# Nanobody design against a Rhodobacterales DUF6455 family protein

The target is a DUF6455 family protein from Rhodobacterales, or possibly one domain of it: MSSNILHLGDPVTHFWMTRAVARIMGVNLSDAMAEGALSAKAYSDMVTTCRKCPLVAECQHWLATEAVPQNAAFEGCPNRCTLERLQ

The starting nanobody, numbered sequentially along its chain, is: EVQLVESGGGLVQPGGSLRLSCAASDYTLSGYIIGWYRQAPGKGREFVAAIDSDGLTLYADSVKGRFTISRDNSKNTVYLQMNSLRAEDTAVYYCAALSEIRGDDDYWGQGTQVTVSS

The predicted pose of the binder on its target:
């Protein structure tokens, strides 16, 4: 490894993407936090997890063209398990 | 088209406080994620904080506990309260708006200078 710096995706973009995938699965993150099902730290970790995802372009395409409201996350979404628990 | 205007920048001593404002001239900010970014001379643009229409927030680690982002829908304004300011916080601060529905409408303000110097 020639670099000691981890470059993460843009936080606002991934803030949006995390919320968008959740909404497709019927999960409102703000409500989950208000109800105590999702802690502030767990939420922050979800956004960071999304920022590390190698499938950003695929996910953005899915969100724009193929996603319909239902029970399933984008294939390969690293937040899938967490979102399924919040369903 | 959305036009964002930042205000509240200035010169402040270390340990001091400033409150930045981000307002839209022609549209309500409801339905937008509002983010603050900053850029110091010779450096790339750095994320600071973001808030959505429901009040859900995200902060950079470097500002957690010192900065607070909030929104006041009655004034159509998003605020960044900056406390315990340090020299490394010196930068031009920009607000940006991203549509919560589309995720592809980035709008930026002109920037406001914050200088932390003794």
């Amino acid at each position: 490894m020639s670099s000691n710096i981890l470059h993460l995706g843009d936080p606002v973009t991934h803030f949006w993407m995390t919320r968008a995938v959740a909404r497709i699965m019927g999960v409102n993150l703000s409500d989950a936090m208000a109800e105590g099902a999702l802690s502030a730290k767990a939420y922050s970790d979800m956004v960071t997890t999304c920022r590390k995802c190698p499938l950003v372009a695929e996910c953005q395409h899915w969100l724009a063209t193929e996603a319909v409201p239902q029970n399933a996350a984008f294939e390969g979404c690293p937040n899938r398990c967490t979102l399924e628990r919040l369903q | 088209e959305v036009q964002l205007v930042e205000s509240g920048g200035g010169l402040v001593q270390p340990g001091g406080s400033l409150r930045l404002s981000c307002a839209a001239s022609d549209y309500t900010l409801s339905g937008y994620i509002i983010g603050w970014y900053r850029q110091a001379p010779g450096k790339g643009r750095e994320f600071v904080a973001a808030i959505d229409s429901d009040g859900l927030t995200l902060y950079a680690d470097s500002v957690k506990g010192r900065f607070t982002i909030s929104r006041d829908n009655s004034k159509n304004t998003v605020y960044l309260q900056m406390n315990s300011l340090r020299a490394e916080d010196t930068a031009v601060y920009y607000c940006a708006a991203l549509s919560e529905i589309r995720g592809d409408d980035d709008y930026w303000g002109q920037g406001t200078q914050v200088t932390v110097s003794s």

Every structure and binding effect described here is a computer prediction, not a measurement.

Round 1. Ile33→Val shortens a CDR1 side chain that rests against the target's Phe15 and Trp16. The mutation is predicted to be harmful, and the starting design remains the incumbent. The variant cannot be placed reliably on the target, so its contacts are unknown, but valine may be too short to fit snugly against both rings.

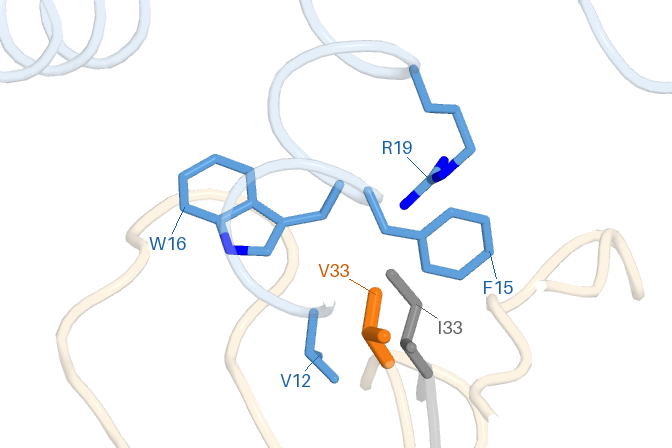
Ile33→Val, with the old side chain in gray, the new one in orange and target residues Val12, Phe15, Trp16 and Arg19 in blue. Only one of the repeated predictions is pictured each time, with dashes for its possible hydrogen bonds; the text goes by what most predictions agree on, which may be fewer bonds.

Round 2. Ile34→Val + Leu56→Ile + Ser99→Asp alters all three CDRs. Ile34 has no stable partner, Leu56 touches the target's Phe15, Met33 and Tyr43, and the Ser99 backbone hydrogen-bonds to its Trp16. The variant comes out ahead in the prediction and becomes the incumbent. Ile56 lies against target Phe15, Ala40, Tyr43 and Ser44, while Val34 and Asp99 make only glancing contact. The binder's Asp52 gains a hydrogen bond to target Tyr43, and its Asp54 a salt bridge to target Arg19. A better-seated CDR2 may be responsible, though no mutation is isolated.

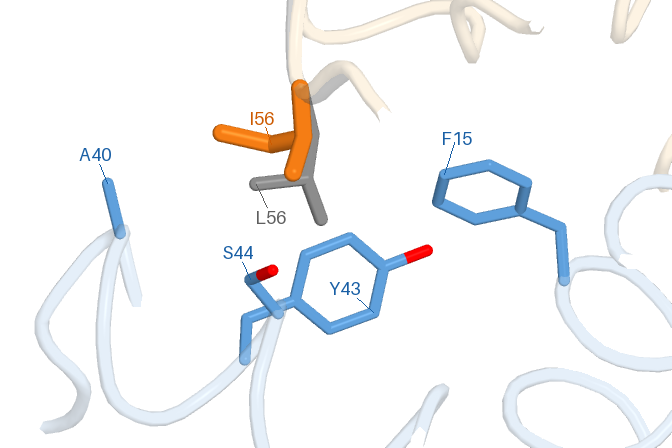
Leu56→Ile beside target Phe15, Ala40, Tyr43 and Ser44, with the old binder laid onto the new pose.

Round 3. Ile56→Leu + Asp99→Ser + Ile101→Leu restores two starting residues and changes a third position. Ile56 has the contacts just described, Asp99 grazes target Trp16, and the Ile101 backbone hydrogen-bonds to target Trp16 and Arg23. Predicted affinity is lower, so the incumbent stays. The binder shifts, Leu56 meets target Phe15, Leu29 and Tyr43, and Ser99 and Leu101 only brush target Trp16. Both polar links gained in round 2 disappear, with binder Asp54 pairing with target Arg23 instead. Side-chain branching may matter at 56, 101 or both.

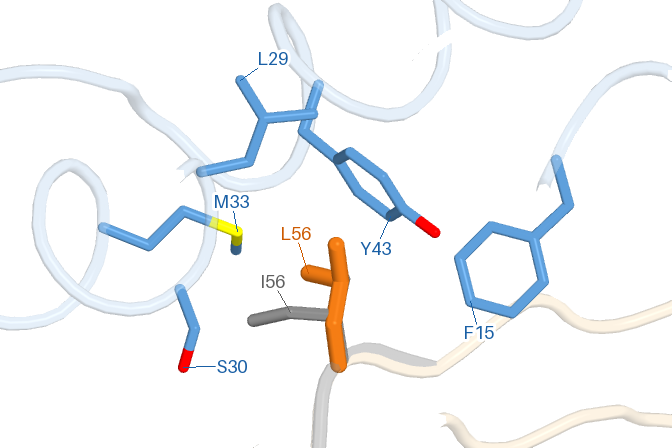
Ile56→Leu beside target Phe15, Leu29, Met33 and Tyr43, with the old binder laid onto the new pose.

Round 4. Ile33→Tyr + Ile56→Tyr + Leu58→Ser replaces three residues that touch the target's Phe15. Ile33 also reaches target Val12 and Trp16, Ile56 the target helix around Tyr43, and Leu58 target Val47. This is expected to be a much weaker binder and is dropped. No dependable binding mode emerges. The tyrosines may crowd a surface suited to smaller side chains, but their effects cannot be separated from the serine's.

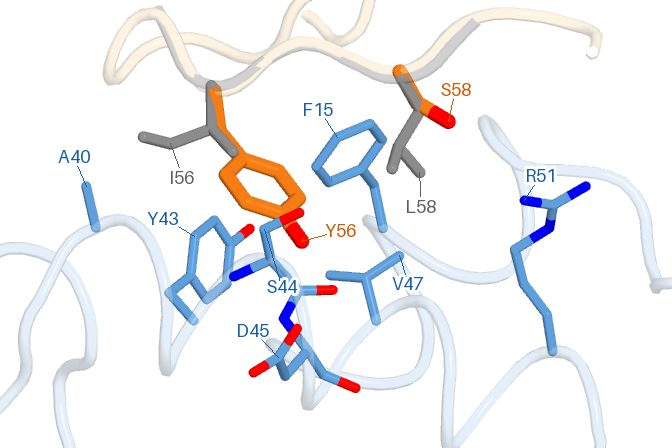
Ile56→Tyr + Leu58→Ser near target Phe15, Tyr43, Ser44 and Val47, with the variant laid onto the earlier design's pose.

Round 5. Ile56→Thr + Leu98→Phe + Gly103→Asn changes the isoleucine beside target Phe15 and Tyr43, a leucine on target Val12 and a glycine that skims target Trp16. The combination is expected to hurt badly, and the incumbent is kept. The modelled complex is too uncertain to assign contacts. Lost hydrophobic surface at 56, added bulk at 98 and reduced backbone freedom at 103 are all possible causes.

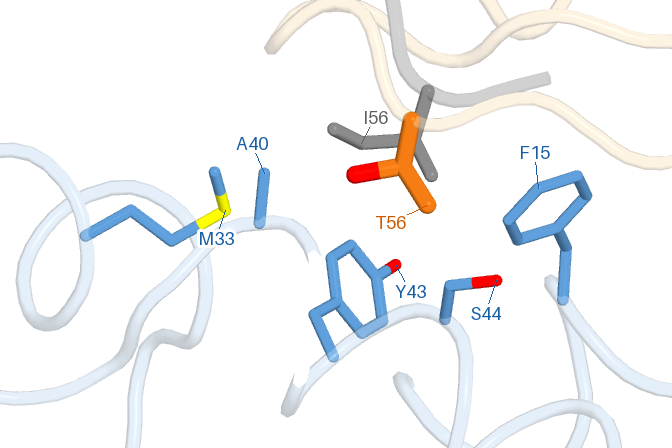
Ile56→Thr with target Phe15, Met33, Ala40, Tyr43 and Ser44.

Round 6. Asp106→Lys reverses the charge of a CDR3 residue with no consistent target contact. Predicted affinity is much higher, and this design becomes the incumbent. Lys106 forms a salt bridge with the target's Asp10, lies against its Val12 and hydrogen-bonds to its Thr13. Lysine probably suits this spot because its hydrocarbon stem can cover the valine while its amine reaches the polar groups. Removing a negative charge near the target's aspartate may also contribute.

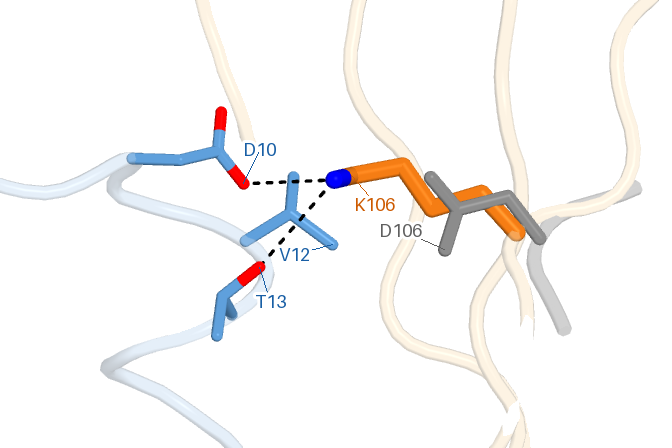
Asp106→Lys with target Asp10, Val12 and Thr13.

Round 7. Ile101→Thr puts a smaller, polar side chain where the binder's backbone hydrogen-bonds to target Trp16 and Arg23. It comes out behind in the prediction and is not kept. Thr101 loses those bonds and only grazes the two residues. Because the bonds come from the main chain, isoleucine probably acts indirectly, by positioning this version of the loop.

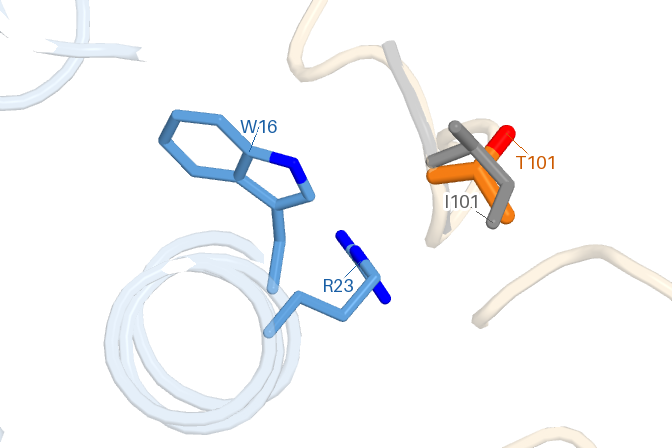
Ile101→Thr with target Trp16 and Arg23.

Round 8. The mutations are Thr57→Ile + Glu100→Gln + Ile101→Ala. Thr57 lightly touches target Phe15, Glu100 makes a salt bridge to target Arg19 and a backbone hydrogen bond to target Trp16, and Ile101 makes the backbone bonds described above. The set is predicted to be very harmful, leaving the incumbent in place. Ile57 finds no stable partner, Gln100 and Ala101 keep only faint contacts, and binder Lys106 loses its bond to target Thr13. Neutralizing the glutamate plausibly adds to the cost of disturbing position 101.

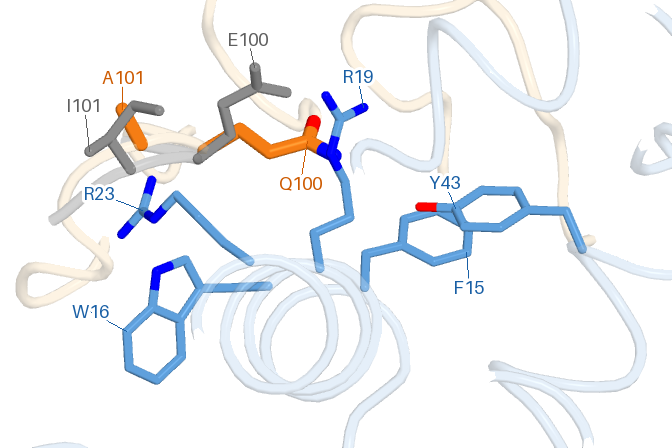
Glu100→Gln + Ile101→Ala near target Trp16, Arg19 and Arg23.

Round 9. Gly103→Ala adds a methyl group to a CDR3 residue that scarcely meets target Trp16. The variant falls far behind in the prediction, so glycine stays. Ala103 makes the same marginal contact, but binder Ile101 loses its backbone hydrogen bond to that tryptophan. The loop probably needs a tight turn or close approach here that only glycine allows easily.

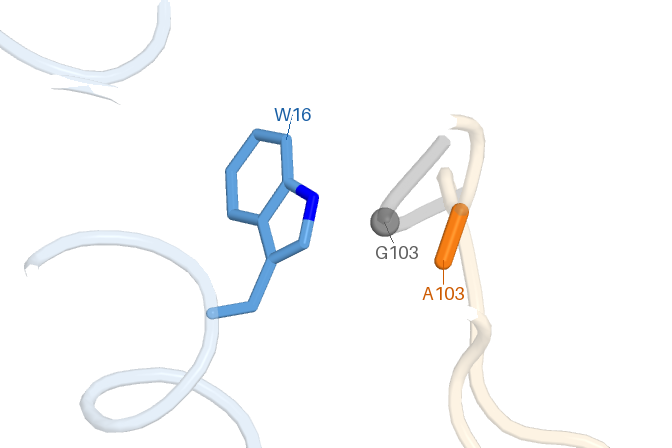
Gly103→Ala with target Trp16.

Round 10. Ile33→Phe + Leu98→Met + Gly103→Leu changes three neighbors of the target's Trp16. Ile33 and Leu98 press on it and on target Val12, Ile33 also meets target Phe15, and Gly103 sits at the fringe. A much weaker binder is expected, and the mutations are discarded. There is no trustworthy pose to inspect. Given round 9, losing the glycine could be enough, so little can be concluded about the other two mutations.

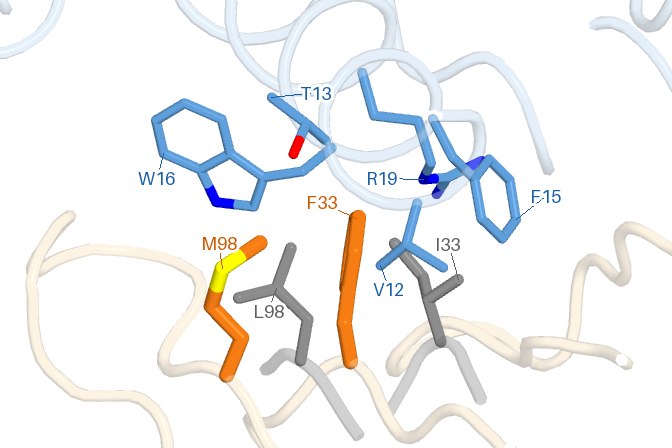
Ile33→Phe + Leu98→Met near target Val12, Phe15 and Trp16.

Round 11. Leu58→Asn swaps a hydrophobic CDR2 residue lying on target Phe15 and Val47 for a polar one of similar size. It is predicted to be harmless but brings no clear gain, so the incumbent keeps leucine. Asn58 still contacts target Phe15 and meets target Pro11 in place of Val47. This suggests that the position tolerates polarity if the side chain still reaches the ring.

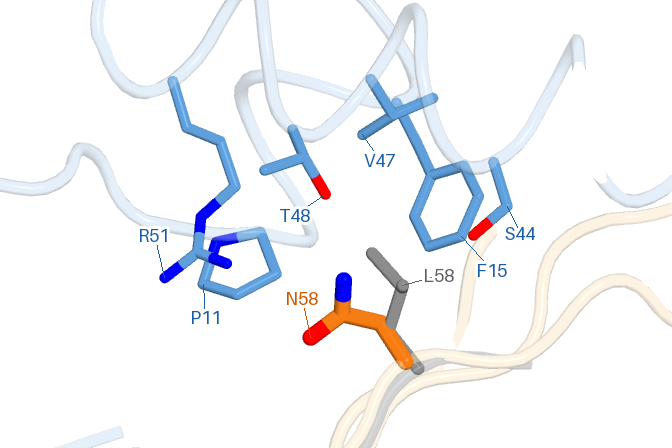
Leu58→Asn near target Pro11, Phe15 and Val47.

Round 12. Asp54→Tyr + Ile101→Asn + Asp104→Pro spans CDR2 and CDR3. Asp54 pairs with the target's Arg19, hydrogen-bonds to its Ser30 and touches its Met33. The Ile101 backbone bonds to target Trp16 and Arg23, while Asp104 has no regular partner. Together the mutations are predicted to be helpful, and all three enter the incumbent. Tyr54 lies over target Ser30 and Met33 and hydrogen-bonds to the backbone of target Ala34, and Pro104 settles against target Trp16. Asn101 only brushes target Arg23, and binder Glu100 loses its backbone bond to the tryptophan. The new packing seems to outweigh the lost polar contacts, though each mutation's share is unknown.

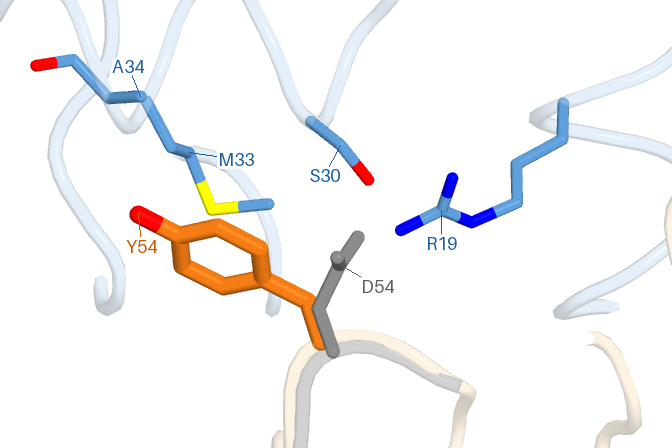
Asp54→Tyr with target Arg19, Ser30, Met33 and Ala34.

Round 13. Asn101→Asp + Gly103→Glu + Pro104→Ile reworks CDR3, where Asn101 grazes target Arg23, Gly103 grazes target Trp16 and Pro104 rests on that same ring. Predicted affinity is far lower, and the incumbent stands. Asp101 and Glu103 hardly engage the target, and Ile104 has no stable contact. Binder Tyr54 trades target Met33 and Ala34 for Arg19, while binder Glu100 regains its backbone bond to target Trp16. Replacing both glycine and proline probably reshapes the loop, with effects reaching CDR2.

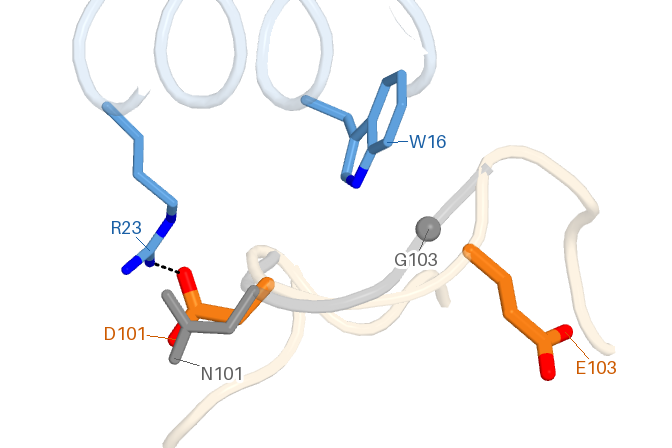
Asn101→Asp + Gly103→Glu with target Trp16 and Arg23.

Round 14. Val34→Leu + Ile56→Val + Pro104→Ala keeps all three positions nonpolar. Val34 skims target Val12, Ile56 contacts target Phe15, Ala40 and Tyr43, and Pro104 lies on target Trp16. The set is expected to hurt and is not adopted. Leu34 remains peripheral, Val56 exchanges target Ala40 for Met33 and Ser44, and Ala104 no longer holds the tryptophan. Losing proline's packing and rigidity is a plausible cause, though it is not tested alone.

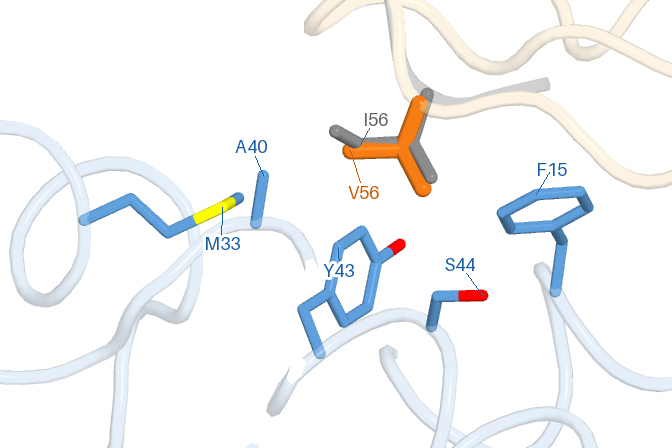
Ile56→Val with target Phe15, Met33, Ala40, Tyr43 and Ser44.

Round 15. Tyr54→Asn + Arg102→His + Gly103→Ser replaces the tyrosine that meets target Ser30, Met33 and Ala34, along with two residues at the edge of target Trp16. The variant comes out far behind in the prediction and is set aside. Asn54 hydrogen-bonds to the target's Arg19 and Ser30 and still touches its Met33, but lacks the bond to its Ala34. His102 and Ser103 stay marginal. These contacts hardly explain so large a drop, and the missing glycine is again a suspect.

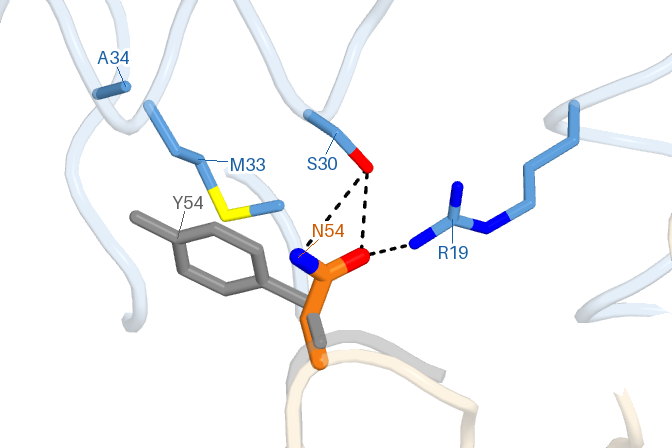
Tyr54→Asn with target Arg19, Ser30, Met33 and Ala34.

Round 16. Ser53→Gly removes the side chain of a CDR2 residue in light contact with target Arg19 and Ser30. The mutation is predicted to be strongly harmful, so serine stays. Gly53 has no lasting contact, and the neighboring binder Tyr54 loses its hydrogen bond to the backbone of target Ala34. Glycine may leave the loop too flexible to hold the tyrosine in place.

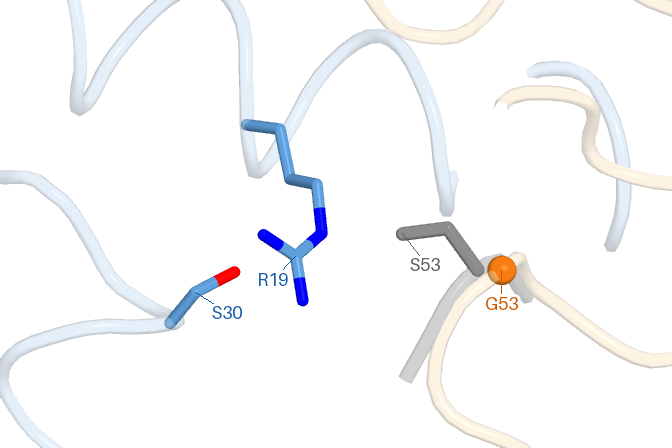
Ser53→Gly with target Arg19 and Ser30.

The best design overall is the incumbent from round 12, carrying Ile34→Val + Asp54→Tyr + Leu56→Ile + Ser99→Asp + Ile101→Asn + Asp104→Pro + Asp106→Lys. Its interface is modelled with confidence, and it is expected to be a much stronger binder than the starting design. Its sequence is: EVQLVESGGGLVQPGGSLRLSCAASDYTLSGYIVGWYRQAPGKGREFVAAIDSYGITLYADSVKGRFTISRDNSKNTVYLQMNSLRAEDTAVYYCAALDENRGPDKYWGQGTQVTVSS

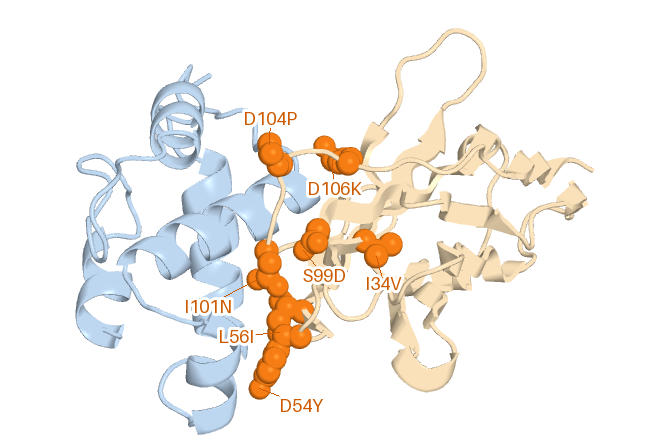
The whole final complex, with the target in pale blue, the binder in pale orange and side chains that differ from the start as orange spheres.

The predictions favor a binder that covers the target's hydrophobic patch of Pro11, Val12, Phe15 and Trp16 with closely fitting nonpolar side chains. Binder Ile33, Phe47, Ala50, Ile56, Leu58, Leu98 and Pro104 provide this cover. Isoleucine is preferred to valine at 33, whereas 58 also accepts asparagine.

Around the patch, the predictions favor complementary charges and hydrogen bonds. The clearest single gain is lysine at binder position 106, facing target Asp10, which also bonds to the framework's Tyr37. The binder's acidic Asp52 and Glu100 pair with target Arg19, and its aromatic Tyr54 extends the interface to target Ala34.

The changes most clearly to avoid are replacing binder Gly103 and putting glycine at 53. Each alone carries a large predicted cost despite little direct contact, probably through loop shape. Aromatic residues at binder positions 33, 56 or 98, a neutral residue at 100 and loss of the proline at 104 also look unfavorable, although they appear only alongside other mutations.